# Editing an antibody Fv against a bacterial YCII-related protein

The Fv covered a mostly helical face of a bacterial YCII-related domain-containing protein, where hydrophobic side chains lay among charged and polar ones. Every structure and binding outcome here was computed, and none was measured.

Target sequence: MSQRIAYVYFMDDKPQQIAEQIAAHIDYWKTAELSNYEGGPFSDHSGGLILFDAEDLENAQQIVEQDPFQKYQLLHCHRLKVWLPE

Starting Fv: VH: EVKLVESGEGLVKPGGSLKLSCAASGFTSDYYVESWVRQTPEKRLDWVAYIVEFLGVTYYADTVKGRFTISRDNARNTLYLQMSSLKSEDTAMYYCTRYESSPSGSGPFVWGTGTTVTVSS VL: DIVMTQSQKFMSTSVGDRVSVTCKASQNVLKFLAWYQQKSGQSPKVVIYSASRRASGVPDRFTGSGSGTDFTLTISNVQSEDLAEYFCHQYATGPSTFGGGTKLEIK

Here is the predicted structure of the unmutated complex.
């Protein structure tokens, strides 16, 4: 059974390097073909929230690790959780 | 529907100046990158300038650095390219482009229709 | 900057043929590679993005393949309307850069 995943991330203070990866980051999530996908940046662009269904946390971890922001170490912090919406 | 429309075409002499505009409409995301790309008479595509406004980051190709300035007016949703000290090699069709997470389906970048800059004596 | 090389500037083909346009990146661009078609007098139009995804409205005879540094656009059953110039474009790392183009001609 699939699980509802919440991925929240906050950007490091690396505006030049982040700017270089924005297009690839957008393309990665736009083309990932994830079930029940909802995602986008926070209004202050300090980070973002991405929601999707995955088999488990290990599967979800493999998905988020391919994000250019993770690959190039552009995040200050991030969390990946199974979310139980009521 | 999303749309980019360039304007400001001109015939100028070497050393002259020109300002290009790119009006954007139909876009819904605050998360995007914008650029100016030019196509020479030989059909080569060269990027010119790149902006990620919400990060305060701009880039310029070495061939235009110090002579061109990219900027935008958020209220008018319009991208600009201020060109000065123009040279004959700046003669090209100038396109604006925008990439955002919108589900428009055309691929990652939206291109405008282009505007012509001619620099000759 | 990442250099994108299209080694063939011109290719001749016939209607019904299969043709492949190649593009090589100077660095790993993963899958973040697009192909553009430009017909005379028109702006470039994206045909492939993410290396292998067809843009909306693009016929099935257009396919993209490759990853990393070596990419191919293949047009099967070439039609007269496919006469155009084709450009590769990397967007893995900004600023994005373009190949020099390959002009497809009908002989």
């Amino acid at each position: 059974m699939s699980q509802r995943i919440a991925y929240v991330y906050f950007m490091d203070d690396k505006p030049q390097q982040i700017a270089e990866q924005i297009a690839a980051h957008i393309d990665y999530w736009k083309t990932a073909e994830l079930s029940n996908y909802e995602g986008g940046p926070f209004s202050d662009h300090s980070g973002g929230l991405i929601l999707f269904d995955a088999e488990d946390l290990e599967n979800a971890q493999q998905i988020v690790e391919q994000d250019p922001f993770q690959k190039y170490q552009l995040l200050h912090c991030h969390r990946l959780k199974v979310w139980l919406p009521e | 529907e999303v749309k980019l429309v360039e304007s400001g075409e001109g015939l100028v002499k070497p050393g002259g100046s020109l300002k290009l505009s790119c009006a954007a409409s139909g876009f819904t995301s605050d998360y995007y990158v914008e650029s100016w790309v030019r196509q020479t008479p030989e059909k080569r595509l060269d990027w010119v300038a790149y902006i990620v406004e919400f990060l305060g980051v701009t880039y310029y190709a070495d061939t235009v650095k110090g002579r061109f300035t990219i900027s935008r007016d958020n209220a008018r949703n319009t991208l600009y390219l201020q060109m000065s000290s123009l040279k004959s090699e700046d003669t090209a069709m100038y396109y604006c482009t925008r990439y955002e997470s919108s589900p428009s389906g055309s691929g990652p970048f939206v291109w405008g229709t282009g505007t012509t800059v001619t620099v000759s004596s | 900057d990442i250099v994108m090389t299209q080694s063939q500037k011109f290719m001749s083909t016939s209607v019904g043929d299969r043709v492949s346009v190649t593009c090589k990146a100077s660095q790993n661009v993963l899958k973040f590679l697009a192909w553009y078609q430009q017909k005379s007098g028109q702006s470039p139009k994206v045909v492939i993005y993410s290396a292998s995804r067809r843009a909306s409205g693009v016929p099935d005879r257009f396919t993209g393949s490759g990853s990393g540094t070596d990419f191919t656009l293949t047009i099967s059953n070439v039609q007269s309307e496919d006469l155009a110039e084709y450009f590769c474009h990397q967007y893995a790392t900004g600023p994005s850069t373009f190949g020099g183009g390959t002009k497809l001609e009908i002989k």

Binder residues are marked HC (heavy chain) or LC (light chain), and unmarked residues belong to the target. Numbering runs sequentially along each chain. Each round was compared with the parent sequence, the best design up to that point.

## Round 1: HC P103S

HC P103S was predicted to improve binding. The CDR-H3 proline had no stable contact, whereas serine formed a backbone hydrogen bond to K30. Replacing proline frees an amide and loosens the backbone, which may have let the loop reach the helix. HC Y59 lost its bonds to Q16, but HC D30 gained one to H45. This became the parent sequence.

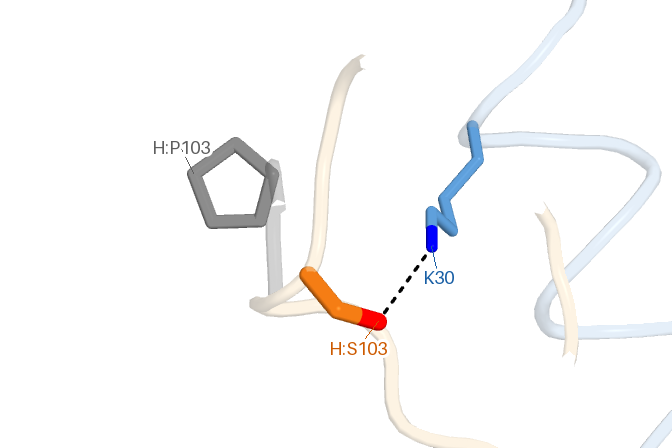
HC P103S near K30, with the old side chain gray, the new one orange and the target's residues blue. Throughout, dashed lines are the polar contacts of just the one model drawn; the description keeps to bonds found in a majority of the models.

## Round 2: HC Y99D + LC G94H

The pair HC Y99D + LC G94H was expected to hurt badly. The CDR-H3 tyrosine had lain against A23, I26, D27 and K30 and hydrogen-bonded to D27. Aspartate offered only a salt bridge to K30, and may have been unwelcome near the acidic D27. LC H94 kept the backbone bond to E20 and added packing there. Either edit could have been responsible.

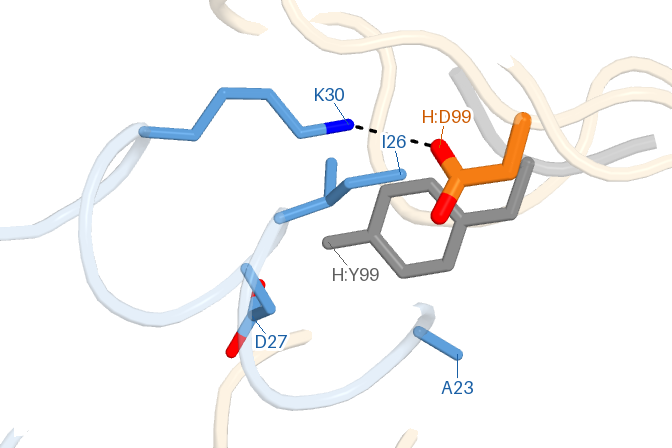
HC Y99D with A23, I26, D27 and K30.

## Round 3: HC Y31I

HC Y31I left predicted binding about the same. The CDR-H1 tyrosine had spanned I22, H25, I26, P41 and H45, while isoleucine reached only I26 and P41. HC F54 picked up I22, perhaps compensating. The parent sequence stayed.

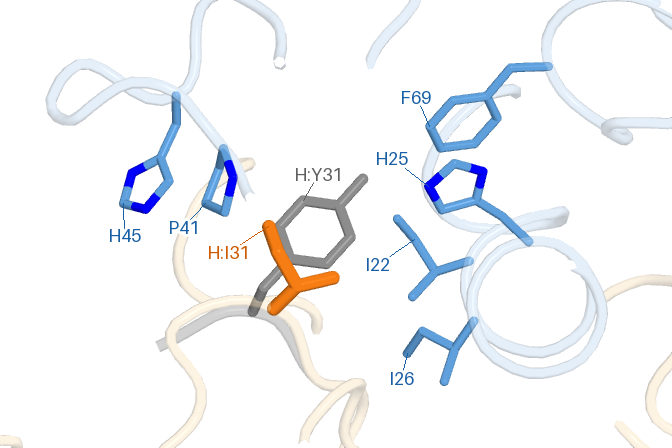
HC Y31I among I22, H25, I26, P41 and H45.

## Round 4: HC Y99N + LC A92L

Together, HC Y99N + LC A92L were expected to make little difference. Asparagine gave up the tyrosine's contacts and merely grazed I26. In CDR-L3, leucine reached Y72, where alanine had only brushed E20, Q21 and A24. That gain and a new backbone bond from HC G107 to K30 may have offset the loss. Neither edit was kept.

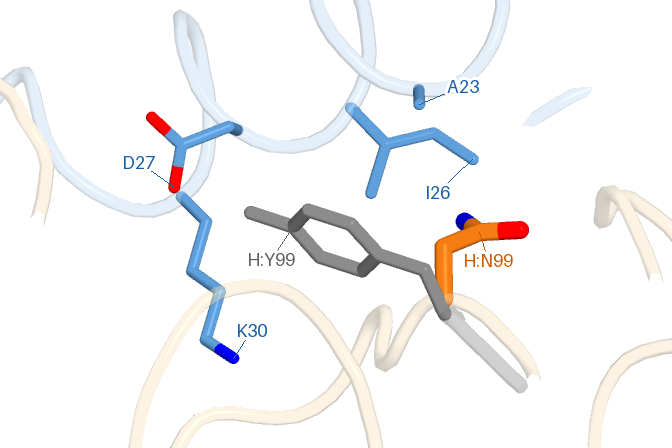
HC Y99N beside A23, I26, D27 and K30.

## Round 5: HC L55F + HC G107L

Predicted binding fell sharply with HC L55F + HC G107L. In CDR-H2, phenylalanine touched I18 and I22 instead of the leucine's I18 and A19. In CDR-H3, leucine lost the glycine's faint contact with K30. Added bulk or lost glycine flexibility may have disturbed the fit, but the effects were not separable.

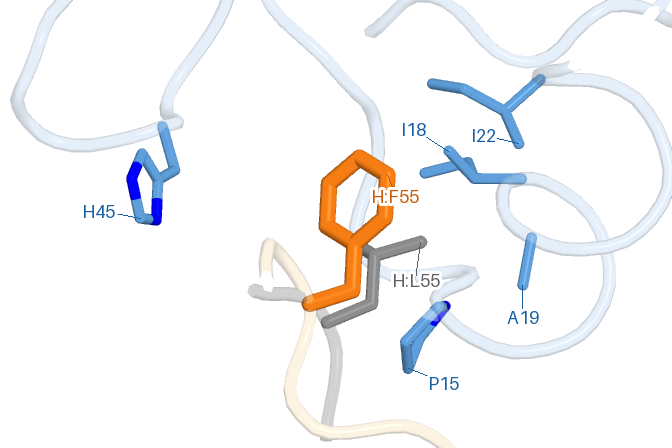
HC L55F near I18, A19 and I22.

## Round 6: HC L55W + LC Y49H

The variant with HC L55W + LC Y49H was predicted to bind far worse. Tryptophan left A19 and touched M11, I18, I22 and H45. At the framework position, histidine traded the tyrosine's packing against T31 for a hydrogen bond to D27. As in round 5, HC D30 lost its bond to H45 and HC Y31 lost contact with it, so a large ring at HC 55 may have crowded that corner.

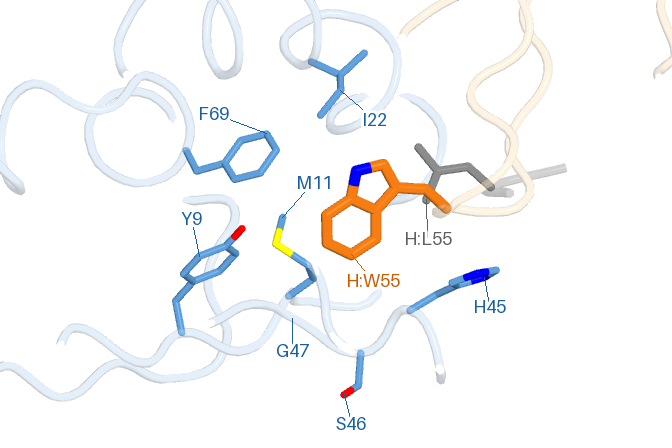
HC L55W near M11, I22 and H45.

## Round 7: HC Y31R + LC Y91H

HC Y31R + LC Y91H was expected to hurt severely. The complex could not be placed reliably, so the new contacts were unknown. HC Y31 had covered a largely hydrophobic patch, plausibly a poor home for a charge. LC Y91 had rested against A23 and D27 and hydrogen-bonded to D27.

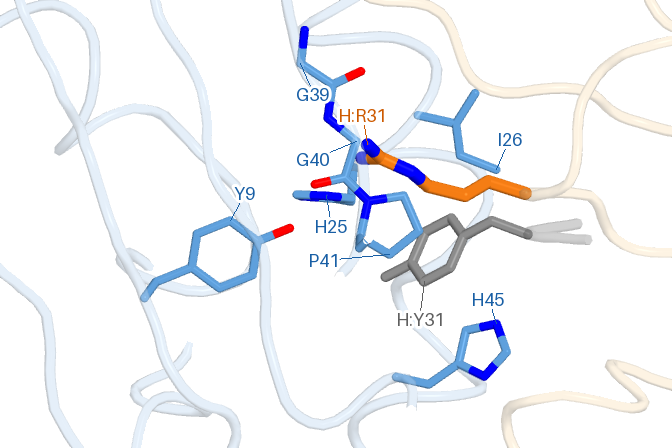
HC Y31R laid onto the earlier design's pose, near H25, I26, P41 and H45.

## Round 8: LC T93D

With LC T93D, the Fv was predicted to bind worse. Aspartate preserved the CDR-L3 threonine's hydrogen bond to Q21 but put a negative charge close to E20. Repulsion probably accounted for the decline.

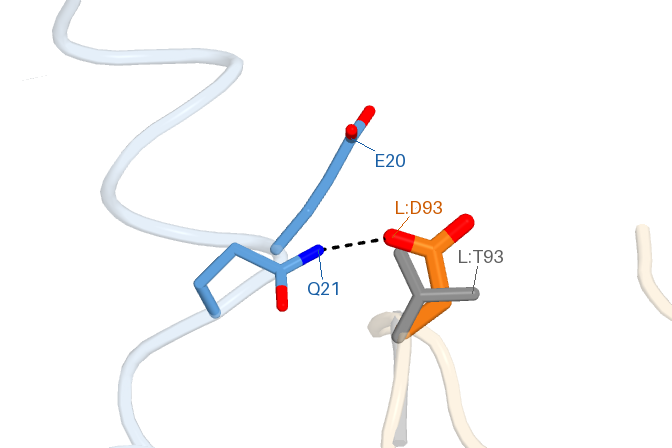
LC T93D next to E20 and Q21.

## Round 9: HC Y31I + HC P108L

No clear change in binding was predicted for HC Y31I + HC P108L. Isoleucine held I22, I26 and P41 but dropped H25 and H45. The CDR-H3 proline had only skimmed D27 and K30, so little was apparently lost when leucine made no lasting contact. The parent sequence remained.

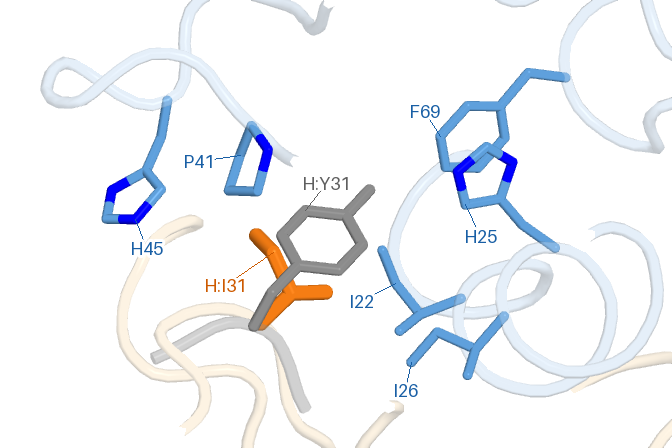
HC Y31I with I22, H25, I26, P41 and H45.

## Round 10: HC Y59M

HC Y59M was expected neither to help nor to hurt, and was not kept. This CDR-H2 tyrosine had only a light contact with Q16 in the parent sequence, and methionine sat just as loosely by Q16 and E20. The position appeared to be peripheral.

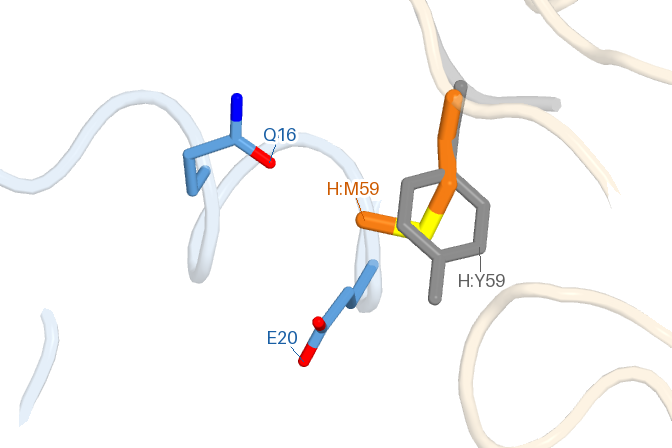
HC Y59M beside Q16 and E20.

## Round 11: HC Y31I + HC G105N

The combination HC Y31I + HC G105N was predicted to bind better. Isoleucine again covered I26 and P41, with HC F54 taking up I22. The CDR-H3 glycine had made no persistent contact, but asparagine formed a backbone hydrogen bond to K30, as did HC G107. Since HC Y31I alone had been neutral, HC G105N probably supplied the gain, perhaps by settling the loop around the lysine. Both edits entered the parent sequence.

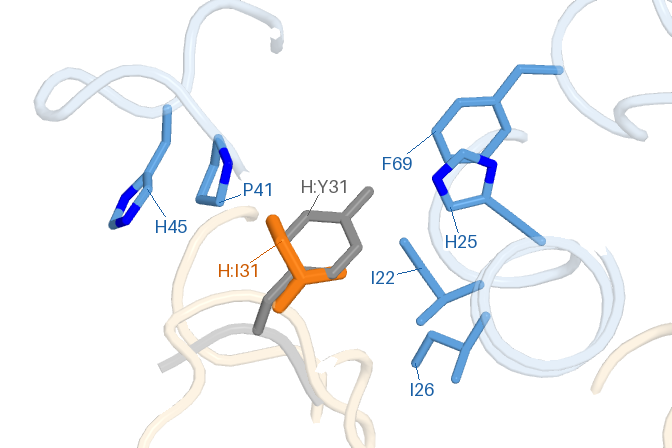
HC Y31I amid I22, H25, I26, P41 and H45.

## Round 12: HC V33T

HC V33T was expected to hurt considerably. The CDR-H1 valine had touched I22 and A23, and threonine kept only I22. HC V52 and HC F54 also lost I22, and HC E100 lost its backbone bond to K30. Threonine has nearly valine's shape, so the likely cause was a hydroxyl in a hydrophobic cluster. New hydrogen bonds elsewhere did not compensate.

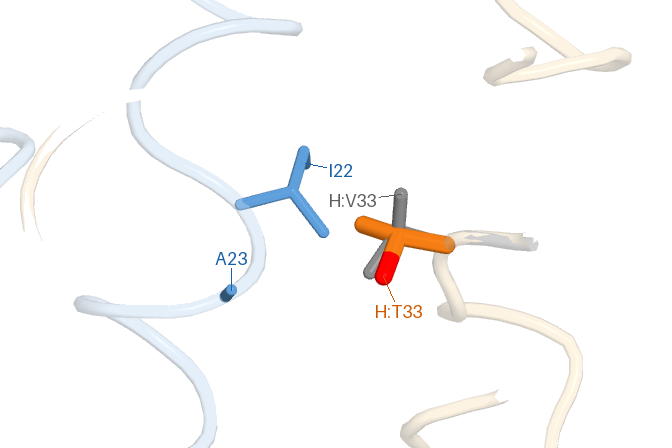
HC V33T against I22 and A23.

## Round 13: HC F54S + HC P108L

Weaker binding was predicted for HC F54S + HC P108L. The CDR-H2 phenylalanine had bridged I22 and H45, while serine reached only H45. Neither residue at HC 108 held a contact, and leucine had been tolerated in round 9, making the missing ring the likelier cause. HC I31 also lost I26, and HC Y99 lost its bond to D27.

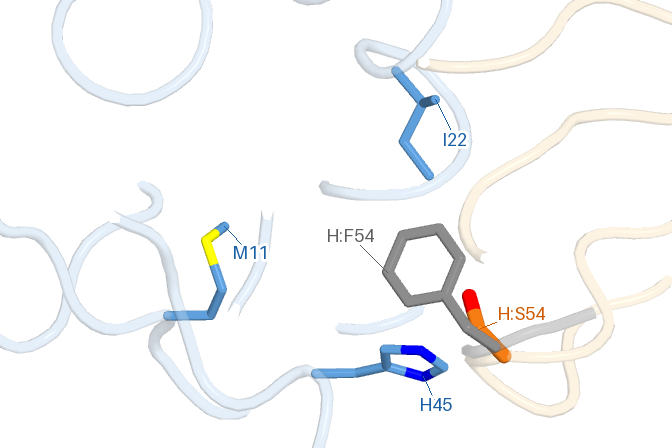
HC F54S near M11, I22 and H45.

## Round 14: LC Y91I

LC Y91I was expected to hurt. Isoleucine still touched D27 and gained a backbone bond with A24, but lacked the tyrosine's A23 contact and hydrogen bond to D27. HC N105 and HC G107 also let go of K30, suggesting that this CDR-L3 tyrosine helped position CDR-H3.

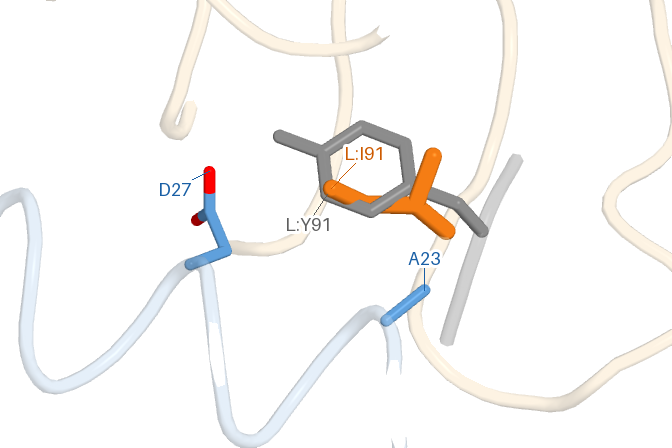
LC Y91I with A23 and D27.

## Round 15: HC G107W + LC T93R

The design carrying HC G107W + LC T93R was predicted to bind much worse. Tryptophan lost the glycine's backbone bond to K30 and only brushed D27. Arginine gave up the threonine's bond to Q21 and lay against E20 without forming a salt bridge. HC Y99 also lost packing against D27 and K30. Bulk may have distorted CDR-H3, though neither edit was tested alone.

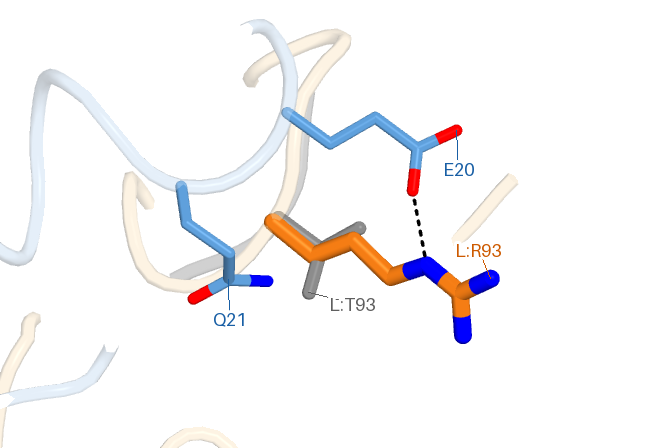
LC T93R beside E20 and Q21.

## Round 16: HC Y99F

HC Y99F was predicted to weaken binding. Phenylalanine stayed against I26 and D27 and reached A23, but lost the K30 contact and, lacking a hydroxyl, the bond to D27. HC E100 and HC S101 also lost their holds on K30 and I26. The hydroxyl probably helped anchor this loop, although round 4 suggested that its loss could be offset in another setting.

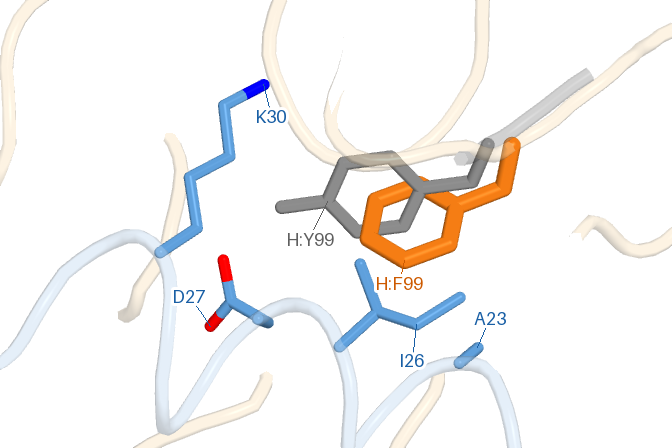
HC Y99F with A23, I26, D27 and K30.

## The final design and what the target wanted

The best design came from round 11. It carried HC Y31I + HC P103S + HC G105N and was predicted to bind better than the starting Fv, with a confidently modelled interface.

Final Fv: VH: EVKLVESGEGLVKPGGSLKLSCAASGFTSDIYVESWVRQTPEKRLDWVAYIVEFLGVTYYADTVKGRFTISRDNARNTLYLQMSSLKSEDTAMYYCTRYESSSSNSGPFVWGTGTTVTVSS VL: DIVMTQSQKFMSTSVGDRVSVTCKASQNVLKFLAWYQQKSGQSPKVVIYSASRRASGVPDRFTGSGSGTDFTLTISNVQSEDLAEYFCHQYATGPSTFGGGTKLEIK

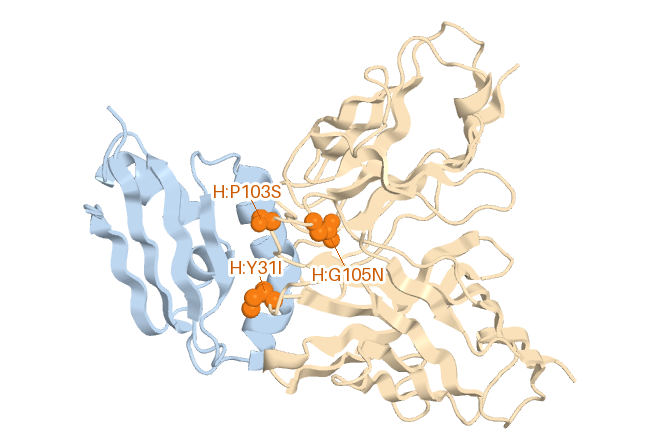
The whole final complex, with the target pale blue, the binder pale orange and side chains that differ from the start as orange spheres.

The predictions favored hydrophobic cover over I18, A19, I22, I26 and P41. That meant valine at HC 33, phenylalanine at HC 54, leucine at HC 55, and isoleucine or tyrosine at HC 31. Polar replacements at HC 33 and HC 54 fared poorly, as did pairs containing arginine at HC 31 or a large ring at HC 55.

At D27, they favored tyrosines at HC 99 and LC 91, which both packed and hydrogen-bonded. Near K30, they favored a CDR-H3 able to make backbone hydrogen bonds, with serine at HC 103, asparagine at HC 105 and glycine at HC 107. Both pairs that enlarged that glycine did badly.

At the edge, the predictions favored a small, neutral hydrogen-bonding residue at LC 93 facing Q21, and disfavored an acid beside E20. HC 59 and HC 108 appeared more tolerant of change.